# Side-chain swaps in a nanobody against a Labrys DUF982 protein

The target is a DUF982 domain-containing protein from Labrys, possibly just one domain of it: MSTIPFHHPVSFRLGKGRVVVVRSVQEALDFLDNRWPEVGDDLYIAARSACLEALMDPGKAKAARYAFIDALGEAGLEPAFEFGFMAAMANSSRHRMSS

The starting nanobody, numbered sequentially along its chain: QVQLQESGGGLVQAGGSLRLSCAASGSTSSISSYGWYRQAPGKQRELVAVIMGGKTYYADSVKGRFTISRDNAKNTVYLQMDSLRPEDTAVYYCNAIQKSRRVKEYWGQGTQVTVSS

A model of the two together, with the target as the first chain:
Amino acid sequence: MSTIPFHHPVSFRLGKGRVVVVRSVQEALDFLDNRWPEVGDDLYIAARSACLEALMDPGKAKAARYAFIDALGEAGLEPAFEFGFMAAMANSSRHRMSS
Amino acid sequence: QVQLQESGGGLVQAGGSLRLSCAASGSTSSISSYGWYRQAPGKQRELVAVIMGGKTYYADSVKGRFTISRDNAKNTVYLQMDSLRPEDTAVYYCNAIQKSRRVKEYWGQGTQVTVSS
């Protein structure tokens, strides 16, 4: 079965210092189904729905990626960037959620 | 509120067939998808099949052997399981996603399928 890749991977922190990289609709569904923290929320369910839709229509992979990112934000799972980039931004007093 | 009730599980010999049913009741309008998941002891939950808007998806492990279908008049979804193997042994769960003003998700209580060698 063909993997449905995201056009860009989704990277985020899980726990202390651990970075998870999700590269496909199938990987996102696996994370939603098996590795999601215990936070019941509307965006989690919407992300599952969007990823299932993308399994049936690969042209919807980009929408599924954004829905997955929204669910991560709702669960407080911060996006991860290269440490060099984050270090250059460290002159701010704290890391902010994306604007 | 939607309630899902699975039935049709049981003991079957390898190579045999079973048909699972999932009857949906309550406020079933706007259900956008039904799915079957399975979980064997000590293993993670696995997506088996989904039906959404007349389209279907199957996990590679069951493709060609399992068929998901829907009877709208009975508000029932089925999983026809043919050429069963011992590795298909699991509790099978029905799932529904309802898309109205909010996206909601419902799970059944599960039905046991045991495939003996």

Every structure here is computed, so each effect on binding is a prediction rather than a measurement.

## The CDR2 face and its neighbors

The nanobody's V50 and Y57 in CDR2 lie against target M56, with Y57 also reaching L55. Its Y58 grazes target M1, and I97 in CDR3 rests on target L52. Is it a good idea to swap V to I at position 50, Y to T at 57, Y to L at 58 and I to T at 97?

A bad one: predicted binding drops, and the starting design remains the current lead. I50 moves to target L52, T57 misses target L55, and T97 only brushes the surface. Thinner coverage of this hydrophobic patch may be the cost, though no single swap can be blamed.

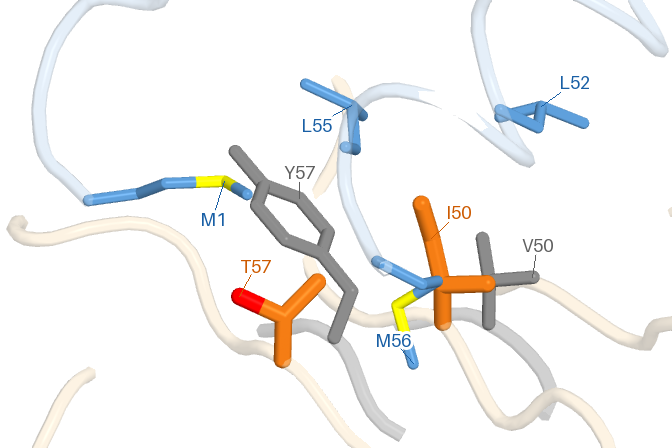
Y to T at 57 and V to I at 50 beside target M1, L52, L55 and M56, with old side chains gray, new ones orange and target residues blue. Here and below, any dashes link polar atoms that lie close in one sampled model; the discussion ignores those that don't recur across predictions.

V50 touches target M56, and K99 in CDR3 forms a salt bridge with target E53. How does a mutant with V to F at position 50 and K to N at 99 stack up against the current lead?

Roughly level in predicted binding, so neither swap is kept. F50 spans target L52, L55 and M56, while N99 has no lasting contact. A gain may offset a loss, or both may matter little.

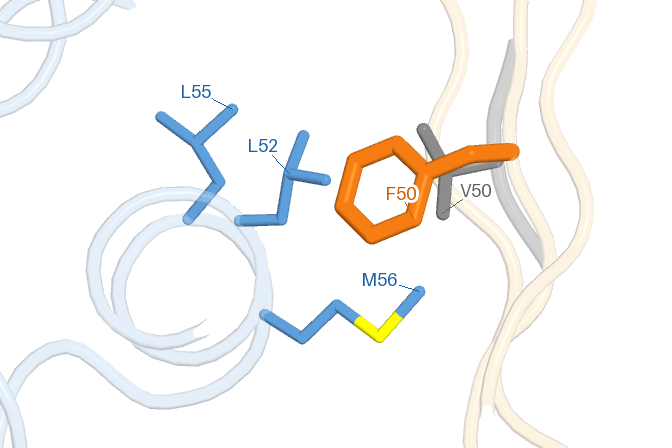
V to F at 50, with target L52, L55 and M56.

What is the impact of V to D at position 50 alone, where the valine meets target M56?

Predicted binding strength falls sharply, and no reliable bound arrangement emerges. The likely reason is that a carboxylate must give up water to sit against a greasy patch that offers little in return.

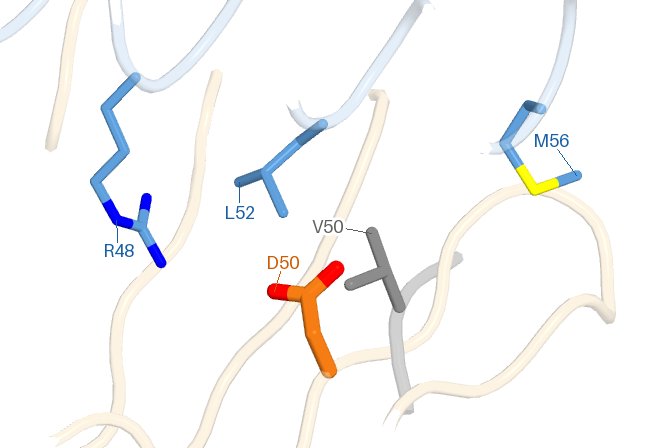
V to D at 50, near target R48, L52 and M56.

K55 and Y57 both lean on target M56, Y57 also on L55. I97 meets target L52, and K104 skims target I45. Suppose we swap K to A at position 55, Y to W at 57, I to N at 97 and K to N at 104. Would the nanobody become a poorer binder?

No, it is predicted to be about as good, and the current lead stays. W57 covers the same residues as the tyrosine, while the other three make only glancing contact. An aromatic ring at 57 may preserve what matters, and isoleucine at 97 appears dispensable here.

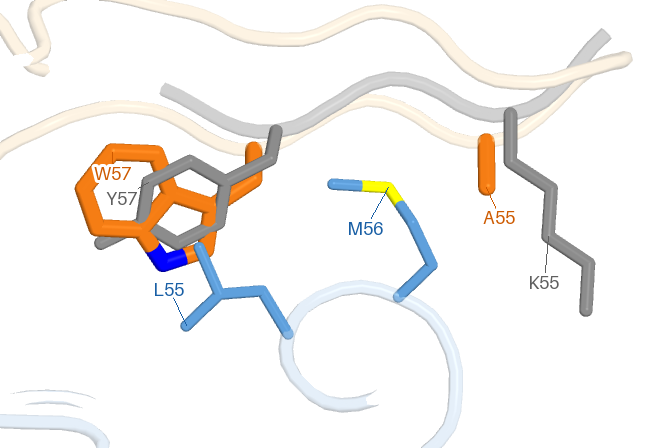
Y to W at 57 and K to A at 55, with target L55 and M56.

## The CDR3 side

K55 lies along target M56, and V103 in CDR3 sits on target I45 and A46. Does a mutant with K to R at position 55 and V to G at 103 gain or lose affinity?

Neither, by prediction, and it is set aside. G103 gives up most of the valine's contact. However, R55 hydrogen-bonds to the backbone of target M56, and framework R45 to that of target D33. These and other new contacts may compensate.

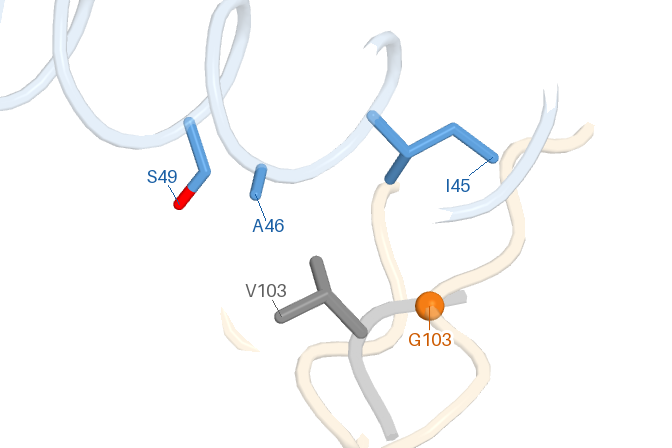
V to G at 103, near target I45, A46 and S49.

E105 in CDR3 touches target I45 and R48 and forms a salt bridge with the arginine. Is E to D at position 105 a good idea?

It is: predicted affinity rises, and this mutant becomes the current lead. D105 keeps the salt bridge and the contact with I45. No new contact explains the gain, but a shorter acid may hold the same charge pair with less flexibility to lose.

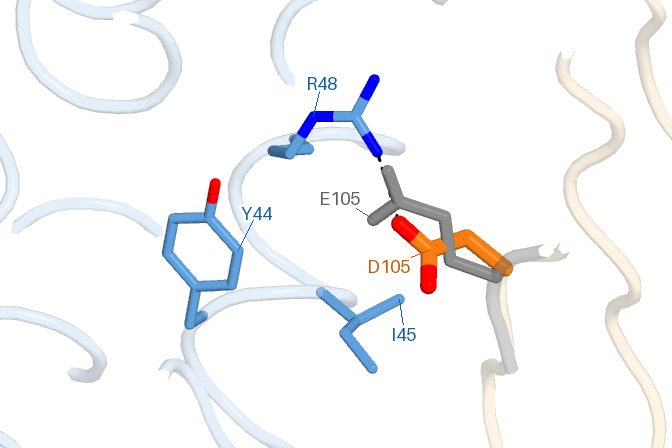
E to D at 105, with target Y44, I45 and R48.

V50 contacts target M56, which I51 only skirts. I97 lies on target L52, and D105 pairs with target R48. How does a mutant with V to I at position 50, I to V at 51, I to G at 97 and D to S at 105 compare?

It falls far behind in predicted binding, with no dependable placement on the target. Serine cannot form the salt bridge and glycine has no side chain to offer L52, so two parts of the interface probably weaken together.

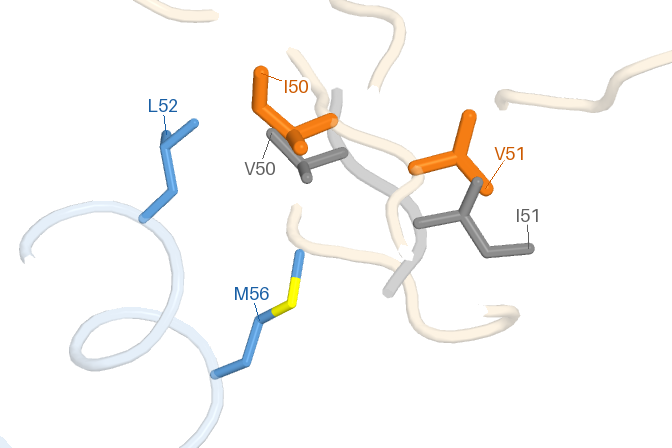
V to I at 50 and I to V at 51, near target L52 and M56.

In CDR3, K99, R102 and D105 form salt bridges with target E53, D42 and R48 respectively, while K104 brushes target I45. What is the impact of K to N at position 99, R to K at 102, K to L at 104 and D to W at 105?

Predicted binding strength decreases. All three bridges vanish and the nanobody shifts. W105 settles among target W36, E38, V39, G40 and Y44, hydrogen-bonding to the last, while CDR2 loses some of its hold on target M56 and E53. The new contacts apparently do not repay what is lost.

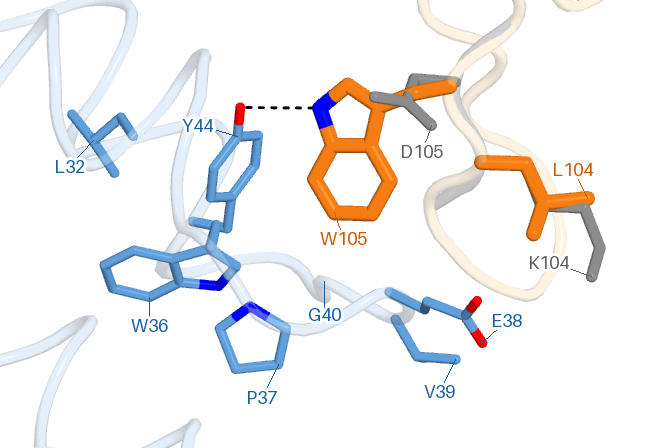
D to W at 105 and K to L at 104, with the old binder laid onto the new pose near target L32, W36 to G40 and Y44.

## Around target M56 and R48

In CDR2, I51 and T56 lightly touch target M56, and M52 spans target L52, E53 and M56. I97 also meets target L52. Would I to L at position 51, M to I at 52, T to A at 56 and I to Q at 97 make a poorer binder?

Yes, a poorer one is predicted. I52 keeps the methionine's partners, L51 drifts out of contact, and Q97 trades target L52 for a hydrogen bond to target S49. Since a polar residue at 97 was tolerated earlier, the contacts give no clear explanation.

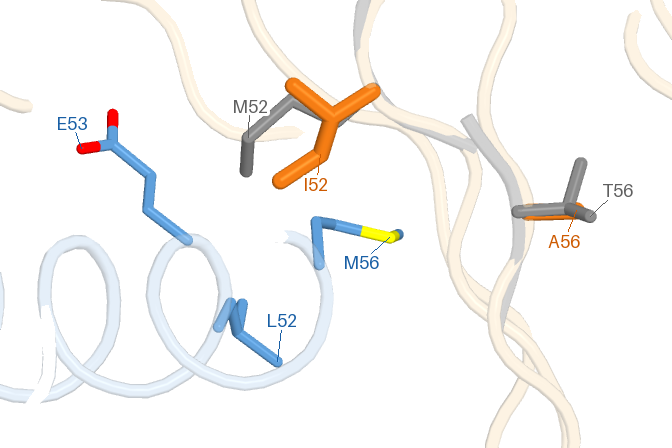
M to I at 52 and T to A at 56, with target L52, E53 and M56.

K55 rests against target M56. Does K to R at position 55, now on its own, gain or lose affinity?

Predicted affinity does neither, so lysine stays. R55 again hydrogen-bonds to the backbone of target M56, while the bridge from K99 to target E53 disappears. An exposed hydrogen bond competes with water and may be worth little.

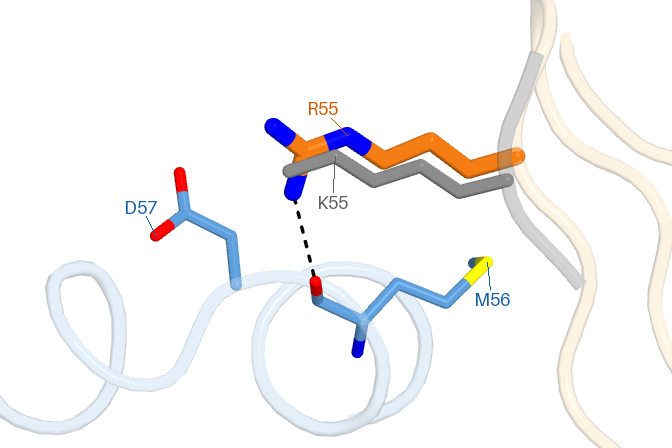
K to R at 55, with target M56 and D57.

N95, at the base of CDR3, just reaches target R48. Is N to E at position 95 a good idea?

No, predicted binding drops, even though E95 forms a salt bridge with R48. That arginine already pairs with the nanobody's D105, so a second acid may cost more in lost water and charge repulsion than it returns.

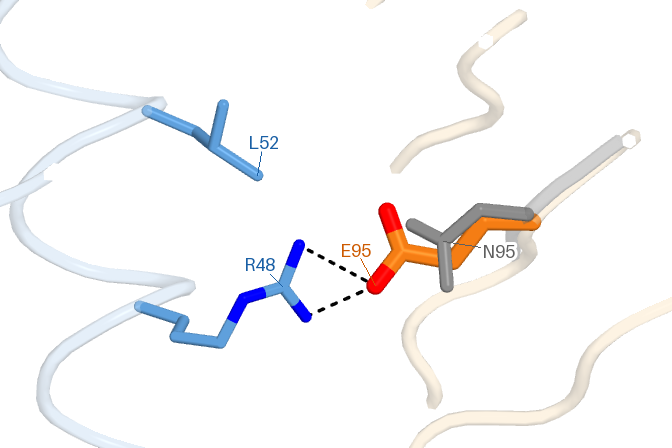
N to E at 95, near target R48 and L52.

V50 meets target M56, T56 grazes it, and Y57 now covers target M1, L55 and M56. N95 lightly touches target R48. How does a mutant with V to I at position 50, T to I at 56, Y to G at 57 and N to A at 95 stack up?

Far behind in predicted binding, with no credible complex. Stripping the ring from 57 is a plausible cause. However, every mutant carrying I50 has also fared badly, and these grouped swaps cannot separate the two effects.

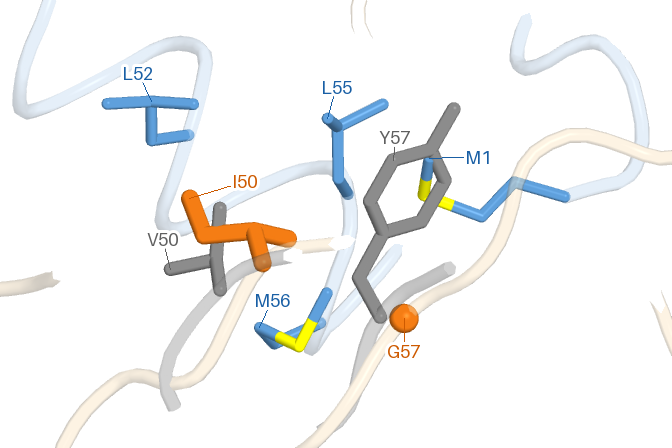
Y to G at 57 and V to I at 50, near target M1, L52, L55 and M56.

## The loops along the target's helical face

S33 in CDR1 makes no consistent contact, and V103 sits on target I45 and A46. What is the impact of S to L at position 33 together with V to L at 103?

Predicted binding strength increases, and both swaps enter the current lead. L33 reaches target L52, and L103 keeps the valine's partners. Framework L47 also meets target L52 and Y37 hydrogen-bonds to target D33, while the nanobody's M52 leaves target L52 and its D60 loses a hydrogen bond to target M1. Better burial of L52 may help, though neither swap is tested alone.

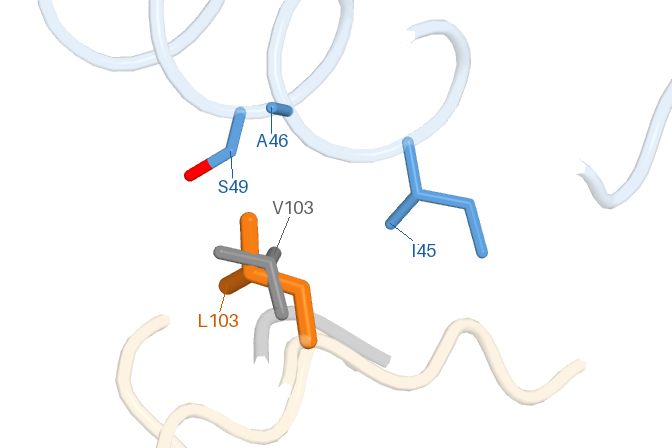
V to L at 103, with target I45, A46 and S49.

L33 now rests on target L52, and D105 pairs with target R48. Suppose we swap L to Y at position 33 and D to K at 105. Would the nanobody bind more poorly?

Yes, much more poorly by prediction, and no trustworthy pose is found. Lysine would face the arginine with a like charge, and the bulkier tyrosine may also crowd the interface.

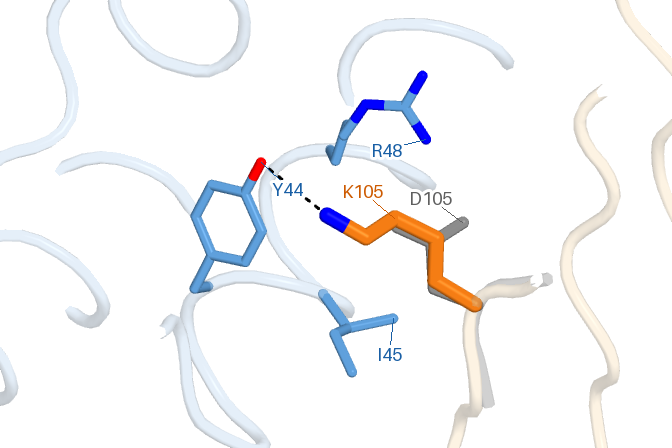
D to K at 105, near target Y44, I45 and R48.

V50 touches target M56, and M52 touches target E53 and M56. At this point K99 and R101 have no stable partners. Does a mutant with V to P at position 50, M to K at 52, K to L at 99 and R to G at 101 gain or lose affinity?

It gains predicted affinity, and all four swaps pass into the current lead. P50 contacts target L52 and M56. K52 keeps the methionine's contacts and adds a salt bridge to target E53. L99 settles on target S49, G101 stays clear, and R102 loses its bridge to target D42. Lysine seems apt at 52, with a greasy stem for M56 and a charged tip for E53, but the credit belongs to the group.

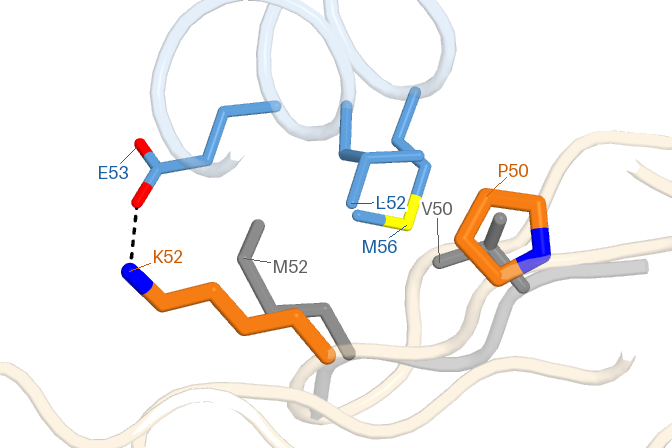
M to K at 52 and V to P at 50, with target L52, E53 and M56.

P50 sits against target L52 and M56. Is P to F at position 50 a good idea?

A bad idea, as predicted binding drops. F50 adds contact with target L55, but a salt bridge that K55 has formed with target D57 is lost. Phenylalanine was tolerated in place of valine earlier, so compact proline may simply fit this remodeled CDR2 better.

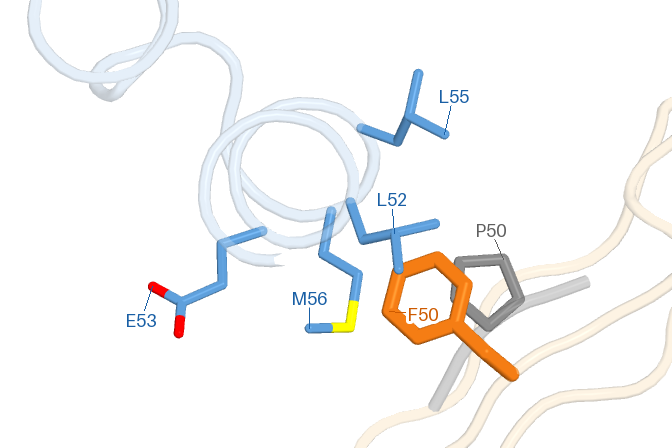
P to F at 50, with target L52, E53, L55 and M56.

L103 lies across target D42, I45 and A46. How does L to Y at position 103 compare with the current lead?

Roughly level in predicted binding, so leucine stays. Y103 meets the same three residues, suggesting a site with room for a ring but no reward for it.

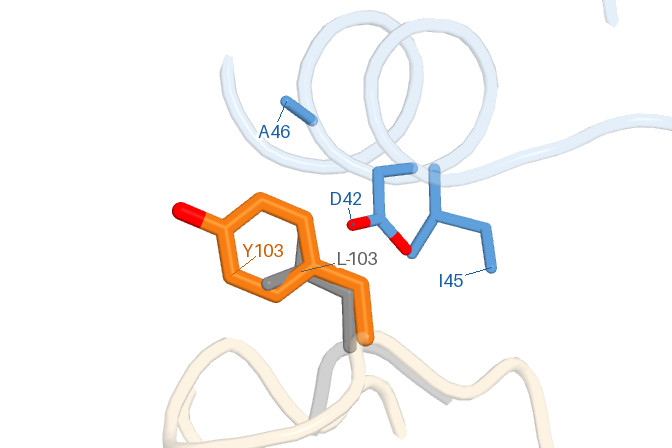
L to Y at 103, with target D42, I45 and A46.

K55 touches target M56 and pairs with target D57. What is the impact of K to A at position 55?

Predicted binding strength is essentially unaffected, and the swap is not kept. A55 still touches M56 but cannot form the bridge. As with arginine here, the tip of the side chain seems to matter little.

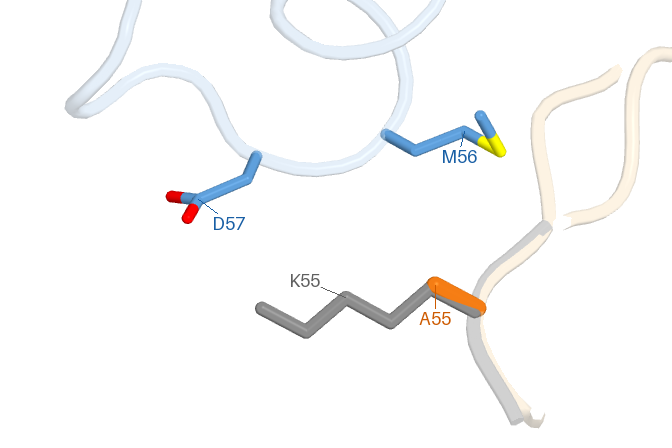
K to A at 55, with target M56 and D57.

## What the target wants

The best design overall carries L33, P50, K52, L99, G101, L103 and D105. It is predicted to bind far better than the start, with a confidently modeled interface: QVQLQESGGGLVQAGGSLRLSCAASGSTSSISLYGWYRQAPGKQRELVAPIKGGKTYYADSVKGRFTISRDNAKNTVYLQMDSLRPEDTAVYYCNAIQLSGRLKDYWGQGTQVTVSS

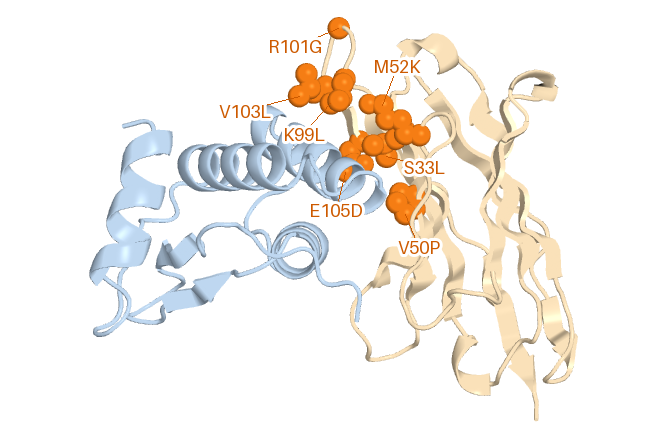
The whole final complex, with the target pale blue, the binder pale orange and side chains that differ from the start as orange spheres.

The predictions favor nonpolar cover for the target's L52, L55 and M56. The nanobody supplies it with leucines at 33 and 47, compact proline at 50 and an aromatic ring at 57. Lysine at 52 suits the border between this patch and target E53, though its benefit appears only alongside other swaps.

At target R48, they favor a short acid at nanobody position 105, the only improvement traced to a single swap, supported by hydrogen bonds from Y37 and N95. Nearby, the nanobody's I97 and L99 cover target S49, and leucine or tyrosine at 103 covers target I45 and A46. Framework Y37, Q44 and R45 meet target D33 and N34. Position 55 accepts lysine, arginine or alanine.

The predictions argue against an acid at 50, a second acid at 95, and phenylalanine in place of P50. Mutants that lose the acid at 105, lose the ring at 57 or carry I50 all do worse too, although always with other swaps present. An added contact or salt bridge does not by itself improve predicted binding to this target.